Designing a minibinder against a family 51 glycosyl transferase

The target is a glycosyl transferase family 51 domain-containing protein from Cytophagales.

Target sequence: MKLELNDLTDEQLQALLKVQDQNFYNHKGFDISTPGTGVTTISQGLVKFYYFDKFKPGIGKIKQSLIARFAFDPMTPKDTILKLFINEVYLGQHNGKEVKGFENAANAYLSKSFKELTWNEYLGLVAMIRSPNNLHYLKDKEVNQERVARIKKVLAGEYVPIDNSDWLYGQKVKL

Starting binder: DDDDYYSWFDDDDDDLYGYFDPDDPLYNELFILAFLAIQAGNIELALKILKAMEKIFGDDSDLKI

Structure prediction before any mutation:
């Protein structure tokens, strides 16, 4: 099942981007200067998926970054990139099958359509994206919900990530 | 431990240091310079750095044909 961008509220979109790629609409596919979102943009994630059979960090990361910055992101409307992301991002496994995209995750983990999600449930799915097998909505509920609480503090301006690696917002979790 | 078989992000993507080889300062320096060139939009410099790294360290990337 596929979501359109307008199936998400403005608050849902702003939260997703704050957590995953805060400057998404302003950068050109590469951004290493935003605290709290690591050093990989949404566009780089799609490039990894679309352009590589077996991605390895090293030299491959430089190639991924070049493709994202100079080809994929400039050639693809930002709304198209974001729509692809919300429908195709890996969100863990359920009953031995991979779950991709927010609609499928709402159905698999919550037995709901995406539009039926509460705010906390939506943020629980957002909390998975950076490490879906270690922050799993069902299997890892405690650490997932701790991350949701910290996401809420960041959205409220009560916590400011200290550097790129602070995507856990100060949470001390061994992943 | 290995969460990146299906994942779009992995532990190396946390910061620039995730891509470093602690035993190879030249590799690390070139990696940083490549990223800075990309951030600045300087494709010519980024490609020169990439070519140098491929020559010195080899190329193990699996770009699709």
């Amino acid at each position: 099942m596929k979501l359109e961008l307008n199936d998400l509220t403005d608050e849902q979109l702003q939260a997703l981007l704050k957590v995953q790629d805060q400057n998404f609409y302003n950068h050109k596919g590469f951004d290493i200067s935003t605290p709290g979102t690591g050093v990989t943009t949404i566009s780089q994630g799609l490039v990894k998926f679309y352009y590589f059979d077996k991605f390895k960090p090293g030299i491959g990361k430089i190639k991924q970054s070049l493709i994202a910055r100079f080809a994929f992101d400039p050639m693809t409307p930002k709304d198209t990139i974001l729509k692809l992301f919300i429908n195709e991002v890996y969100l863990g496994q359920h009953n031995g099958k991979e779950v991709k995209g927010f609609e499928n995750a709402a159905n698999a983990y919550l037995s709901k359509s995406f539009k039926e999600l509460t705010w906390n449930e939506y943020l629980g799915l957002v909390a998975m994206i950076r490490s879906p097998n270690n922050l799993h909505y069902l299997k890892d509920k405690e650490v997932n919900q701790e991350r949701v609480a910290r996401i809420k503090k960041v959205l409220a301006g009560e916590y400011v990530p200290i550097d790129n690696s602070d995507w856990l917002y100060g949470q001390k979790v061994k992943l | 431990d290995d969460d990146d078989y299906y994942s779009w992000f992995d532990d190396d993507d946390d910061d620039l240091y995730g891509y470093f080889d602690p035993d190879d300062p030249l590799y690390n320096e070139l990696f940083i310079l490549a990223f800075l060139a990309i951030q600045a939009g300087n494709i010519e410099l980024a490609l020169k750095i990439l070519k140098a790294m491929e020559k010195i360290f080899g190329d193990d990337s699996d770009l699709k044909i």

All structures and binding outcomes here are computed predictions, not measurements.

With D62Y/K64I, the modelled complex seems about as tightly bound as the starting one. Both binder positions keep their backbone hydrogen bonds, to target Asp53 and Tyr51 respectively. Such bonds need no particular side chain, which may explain the tolerance. The starting design remains the running best.

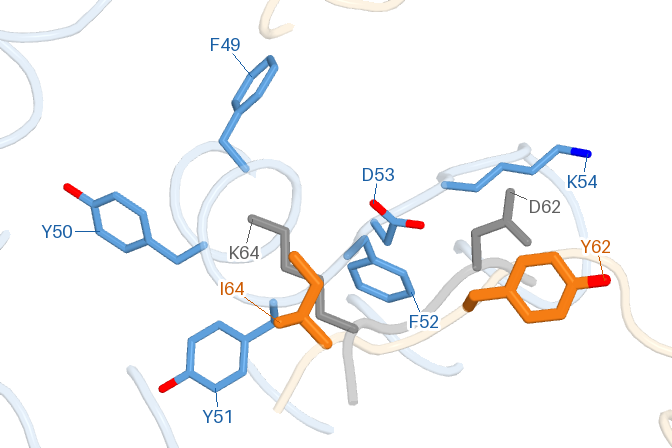
K64I and D62Y beside target Tyr51, Asp53 and Lys54, with old side chains gray, new ones orange and target residues blue. The close-ups each come from a single predicted structure, whose polar contacts are dashed; some don't hold up in repeat predictions, and the text doesn't count them.

The predicted interface after D11Y/L16M is plausibly as stable as before. Where binder Asp11 only grazed target Leu175, tyrosine lies against Arg130, Ser131, Trp167 and Leu175 and hydrogen bonds to Asn134. But the methionine eases off target Ile32, and binder Asp13 lets go of target Val39 and Thr40, so gains and losses may cancel.

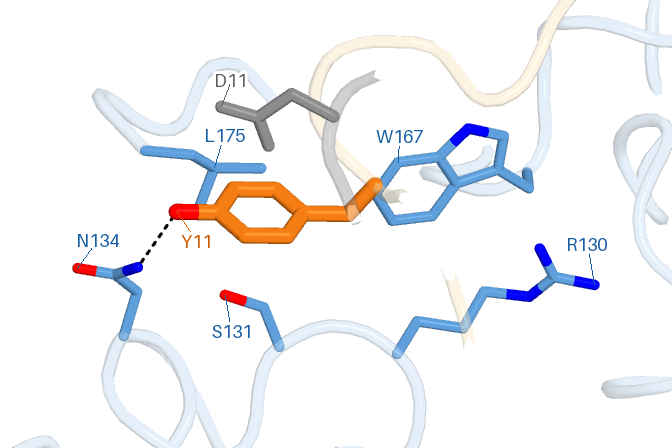
D11Y among target Arg130, Asn134, Trp167 and Leu175.

Introduced into this binder, D11M/A34L/I38E/Q39D is predicted to impair binding. Binder Ile38, on the first helix, sits among target Phe30, Ser65, Leu66, Arg69 and Phe70. Glutamate finds a hydrogen bond to Ser65 there but loses the backbone bond to Arg69. A charge in this largely greasy patch is probably costly, though the other edits may contribute.

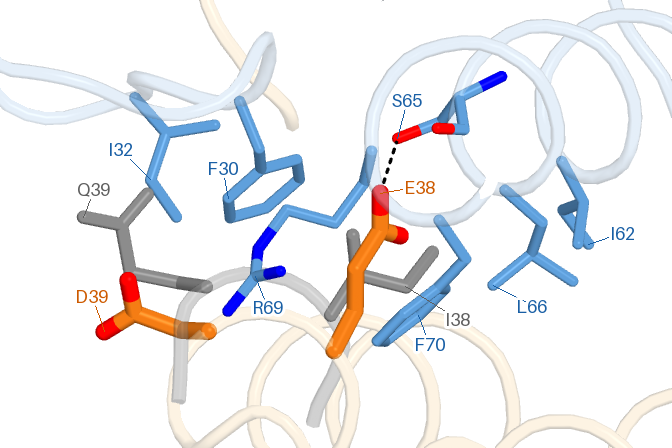
I38E and Q39D near target Phe30, Ser65, Leu66 and Phe70.

As a result of Y27L/F35L/A46R/D60M, much of the predicted affinity is lost. The binder cannot be placed reliably, so there are no new contacts to read. Its Phe35 had rested on target Phe30, Ile32 and Lys61, and removing that ring is one possible cause.

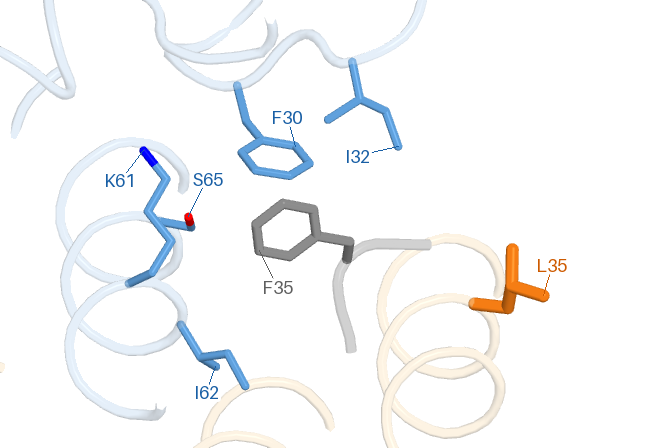
F35L, laid onto the earlier design's pose, near target Phe30, Ile32 and Lys61.

Against the running best, the I38M/K64E design ranks lower for predicted binding. Methionine gives up isoleucine's packing against target Arg69 and Phe70. The glutamate loses lysine's packing on target Tyr51 and Phe52 and brings a like charge close to Asp53. Either change could be responsible.

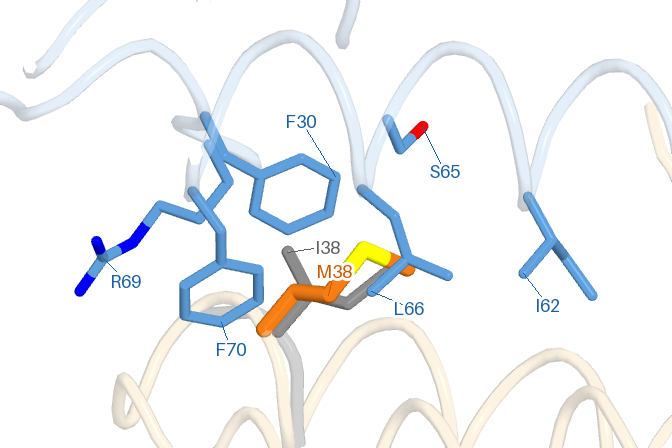
I38M facing target Phe30, Leu66, Arg69 and Phe70.

The prediction for Y6A/F31Y/D62E/K64T places it about level with the running best. Binder Tyr31 gains a hydrogen bond to the backbone of target Gly58 but loses phenylalanine's contact with Lys61. Binder positions 62 and 64 no longer hold the target steadily, suggesting that the tail's grip is either modest or compensated here.

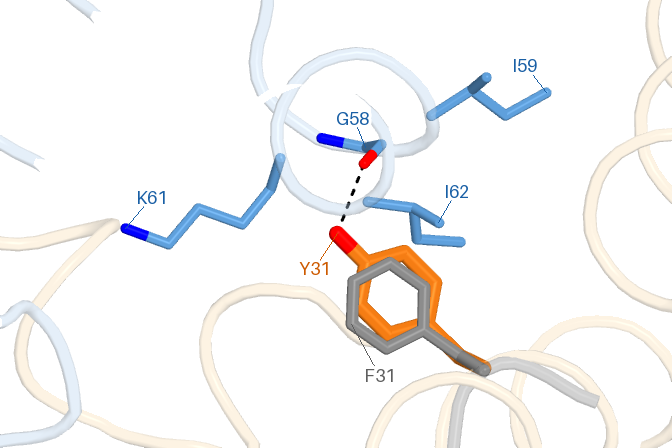
F31Y beside target Gly58, Lys61 and Ile62.

With F9Y/K64R, the complex seems just about as tightly bound in the model. The added hydroxyl reaches target Gln20, while the ring leaves Phe85. Arginine adds a salt bridge to target Asp53 and hydrogen bonds to the nearby backbone. These polar gains may do little more than repay the cost of displacing water.

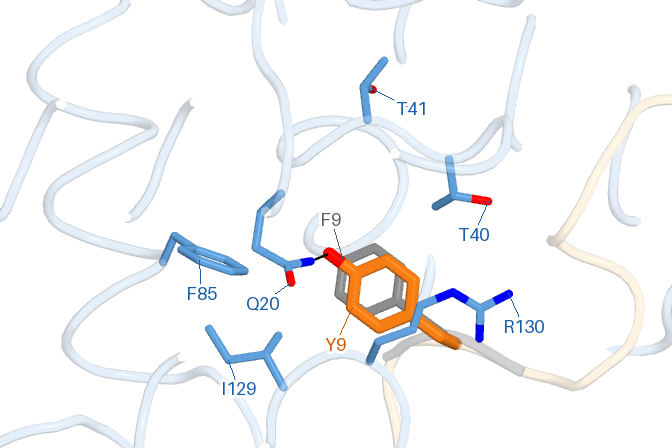
F9Y among target Gln20, Thr40, Phe85 and Ile129.

After D15E/F31L/I38N/L50F, the interface is predicted to be far less stable, and no trustworthy binding mode emerges. Binder Phe31 and Leu50 had both leaned on target Ile62, with the binder's Ile38 covering the neighbouring nonpolar patch. Reshaping all three and making one polar plausibly spoils the helical face, though no single edit can be blamed.

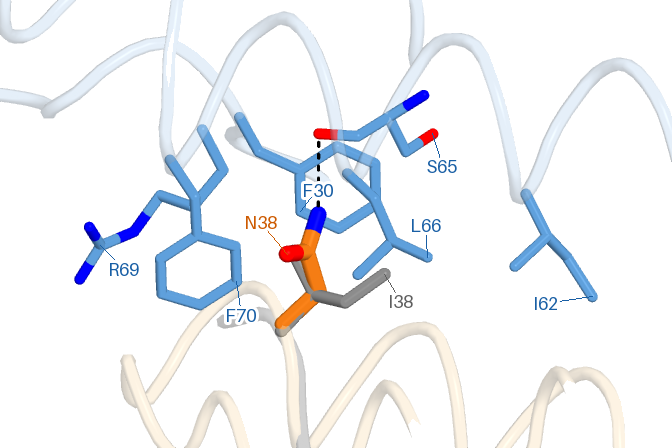
I38N with target Phe30, Ile62, Leu66 and Phe70.

In this binder, Y6P/I43V has essentially no effect on predicted binding. Proline loses tyrosine's contacts with target Tyr90 and Glu98, but binder Tyr5 steps in against Tyr90, perhaps covering the loss. The smaller valine still reaches target Phe70.

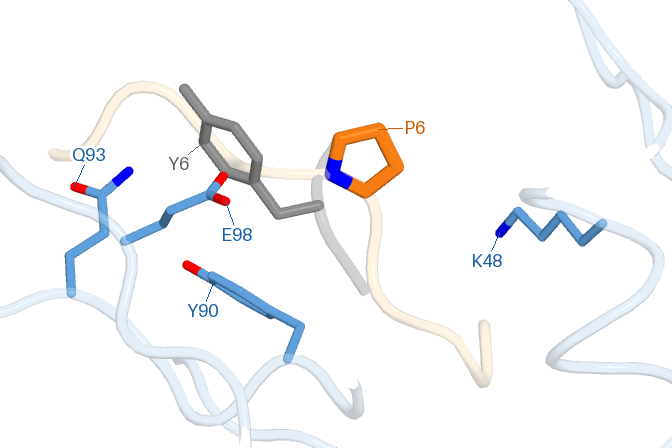
Y6P near target Tyr90 and Glu98.

With W8F/D14N, predicted affinity is neither appreciably gained nor lost. Phenylalanine takes tryptophan's place against target Gly45, Leu46, Phe85, Glu88 and Val89 and also touches Phe49, so this pocket appears not to need an indole. Asparagine forfeits the salt bridge to target Arg130 but keeps the hydrogen bonds to Ser165 and Trp167.

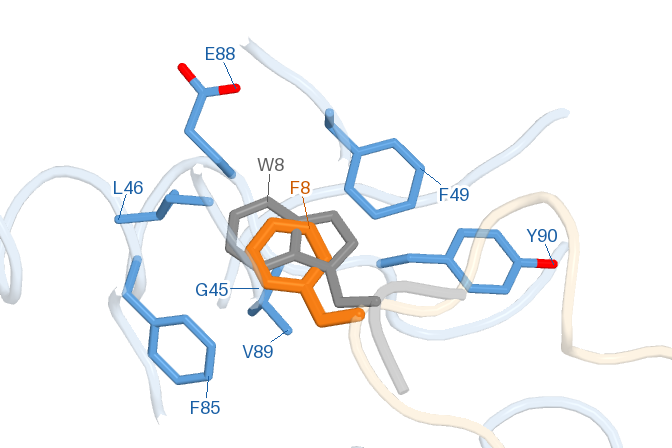
W8F among target Leu46, Phe49, Phe85 and Val89.

Compared with the running best, W8M/D11E/D14N/I43K ranks higher for predicted binding. Methionine keeps tryptophan's pocket contacts and adds target Phe49, and its flexible chain may settle there more easily. Binder Glu11 only brushes target Ser131 and Asn134, the asparagine again drops the salt bridge, and lysine lies on target Phe70 as isoleucine did. Since phenylalanine reached the same pocket residues without a gain, the contacts do not single out a cause. All four edits pass into the new running best.

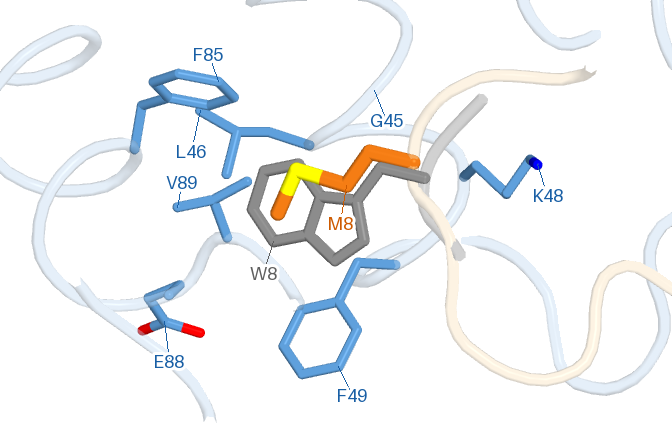
W8M among target Leu46, Phe49, Phe85 and Val89.

The calculation puts E11L/G41Y/E54Q/D60N far below the running best. Leucine gains packing on target Trp167 and Leu175, and tyrosine on Arg69 and Phe70, yet glutamine loses the salt bridge to target Lys63. Removing three acids opposite a lysine-rich surface may hurt, as may replacing a loop glycine, which can adopt backbone angles that strain other residues.

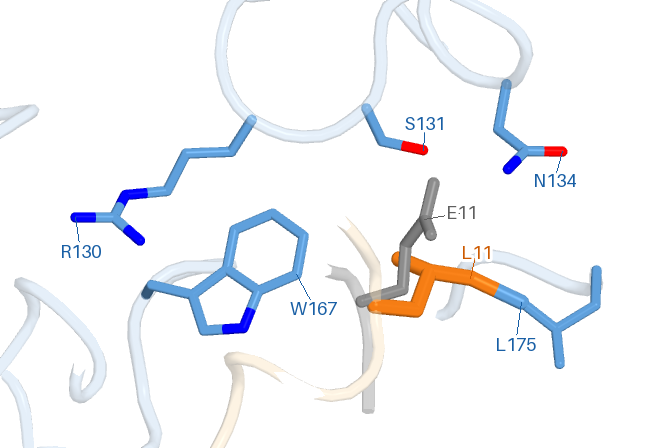
E11L near target Ser131, Asn134, Trp167 and Leu175.

With Y6K/S61D, the modelled complex seems about as tightly bound as before. Lysine stays against target Tyr90 and pairs with Glu98. Aspartate, however, surrenders serine's contact with target Phe52 and its hydrogen bond to the Lys56 backbone, possibly an even trade.

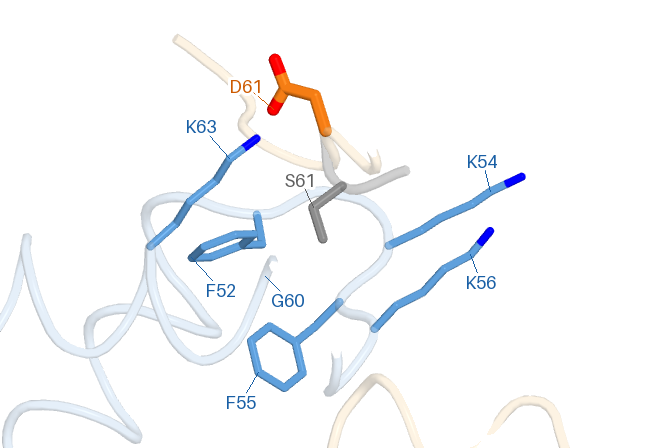
S61D near target Phe52, Lys56 and Lys63.

The computed interface after S7V/D62E is plausibly as stable as before. Valine picks up target Tyr90 just as binder Tyr6 releases it. The edited positions keep their backbone hydrogen bonds, valine to target Lys48 and glutamate to Asp53 and Lys54, so the main chain may be what counts at both.

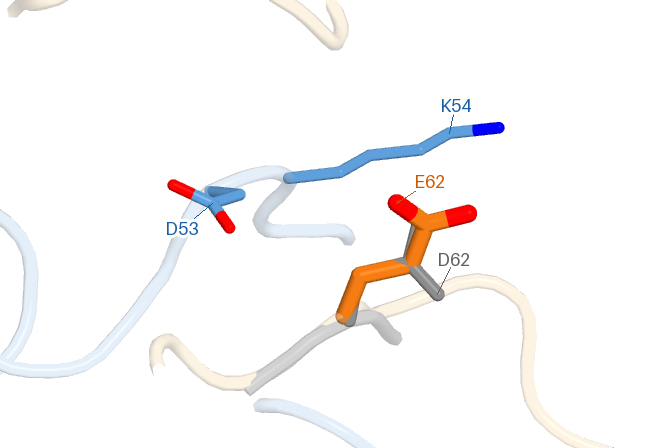
D62E alongside target Asp53 and Lys54.

Introducing M8F/N14D/D15S/S61D leaves predicted binding much the same. Phenylalanine meets the same pocket residues as methionine, and binder Asp14 and Asp61 form salt bridges with target Arg130 and Lys63 respectively. Serine loosens the contact with target Ser165. The extra ion pairs bring no evident net benefit in this combination.

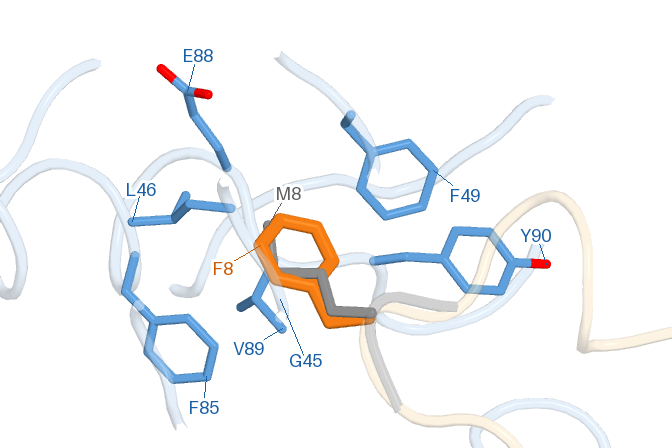
M8F among target Leu46, Phe49, Phe85 and Val89.

As a result of Y19N/N42D, predicted affinity is gained. Asparagine keeps tyrosine's contacts with target Pro57 and Lys61 but swaps a hydrogen bond to Lys61 for one to the Gly58 backbone. Binder Phe9, Glu11 and Asp13 also gain packing, on target Thr41, Trp167 and Phe55 respectively, as though the smaller residue lets the loop seat better. Binder position 42 hardly meets target Phe70 before or after, although its new charge could matter. Both edits are carried forward.

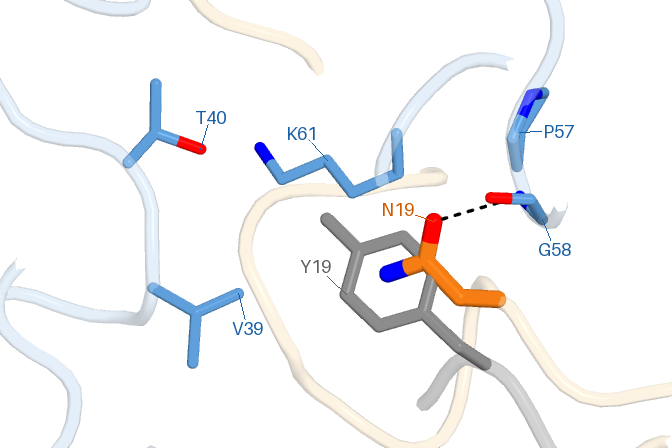
Y19N beside target Pro57, Gly58 and Lys61.

Set against this running best, D1K/N14F/I38M/G41F ranks far lower for predicted binding. Binder Asn14 had been hydrogen bonding to target Val39 and Arg130. Phenylalanine there loses those bonds, and binder Glu11 comes away from target Ser131, Asn134 and Trp167. Methionine again loses packing on target Arg69, which binder Phe41 now touches, while the new lysine makes no lasting contact. Disruption of the loop's polar network is a likely contributor.

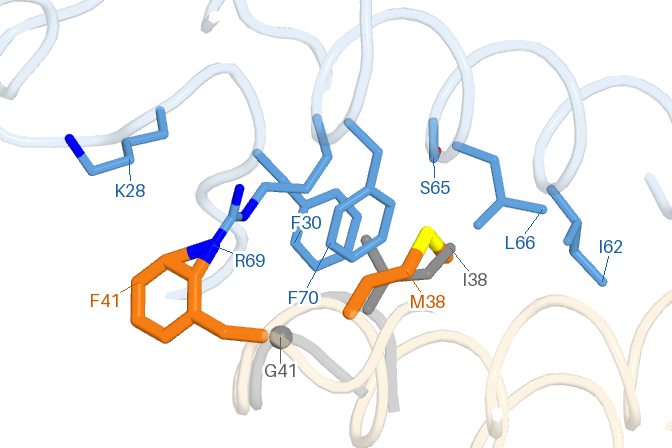
I38M and G41F near target Phe30, Leu66, Arg69 and Phe70.

The prediction places Y6K/D60E below the running best. Lysine again pairs with target Glu98, but glutamate slips off Lys56, and binder Phe9 and Glu11 lose some of their target contacts. Because Y6K was tolerated earlier, suspicion leans toward D60E, though both the background and the accompanying edit differed then.

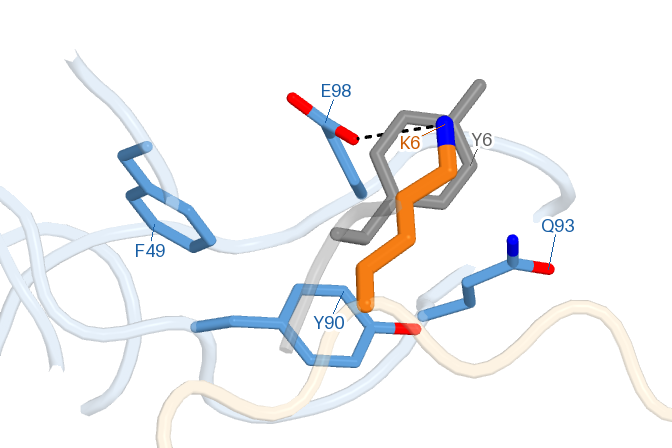
Y6K near target Tyr90 and Glu98.

With D15G/L47T/D60E/L63W, the modelled complex seems more loosely bound. Glycine loses aspartate's hydrogen bond to target Trp167 and may slacken the loop, and glutamate again fails to hold target Lys56. Tryptophan stays on target Phe52 but trades Lys63 for Ile67, while threonine, like the leucine before it, scarcely reaches target Leu66. The cost may be shared among the edits.

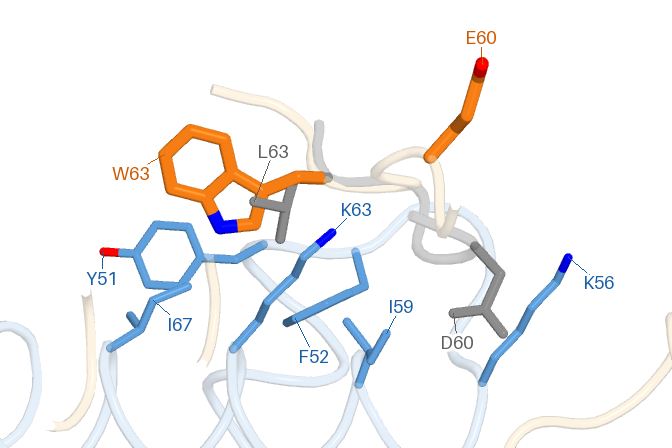
L63W and D60E near target Phe52, Lys56, Lys63 and Ile67.

The best design overall carries W8M/D11E/D14N/Y19N/N42D/I43K and is predicted to bind far better than the start, with a confidently modelled interface.

Final binder: DDDDYYSMFDEDDNDLYGNFDPDDPLYNELFILAFLAIQAGDKELALKILKAMEKIFGDDSDLKI

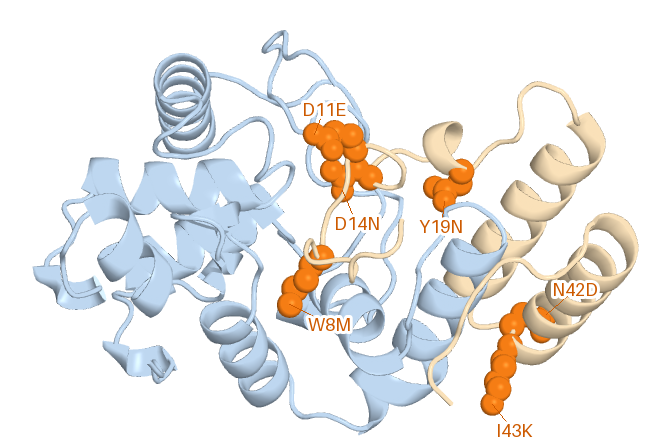
The final complex, with the target pale blue, the binder pale orange and side chains that differ from the start as orange spheres.

The predictions favor a binder with a nonpolar helical face and a closely fitted loop. On the helices, binder Phe31, Ala34, Leu50 and Met53 gather around target Ile62, while binder Phe35 and Ile38 cover target Phe30 and its surroundings. Isoleucine looks worth keeping at 38: every design with glutamate, asparagine or methionine there fares worse, though always alongside other edits.

In the binder's long loop, the models favor a hydrophobic residue at 8, methionine in the best design, for the pocket lined by target Leu46, Phe49, Phe85 and Val89, with an aromatic ring retained at 9. The following stretch is polar: binder Glu11 bonds to target Ser131 and Asn134, Asn14 to target Val39 and Arg130, Asp15 to target Trp167, and Asn19 to target Gly58.

Toward the binder's C terminus, the predictions favor acids at 54 and 59 facing target Lys63, and aspartate at 60 against target Lys56. Binder positions 62 and 64 pair with the target through their backbones and accept varied side chains. The changes to avoid, all judged from combined edits, are reshaping the helical face, replacing Asp60, putting an aromatic residue at 14 or 41, and placing an acid at 64 next to target Asp53.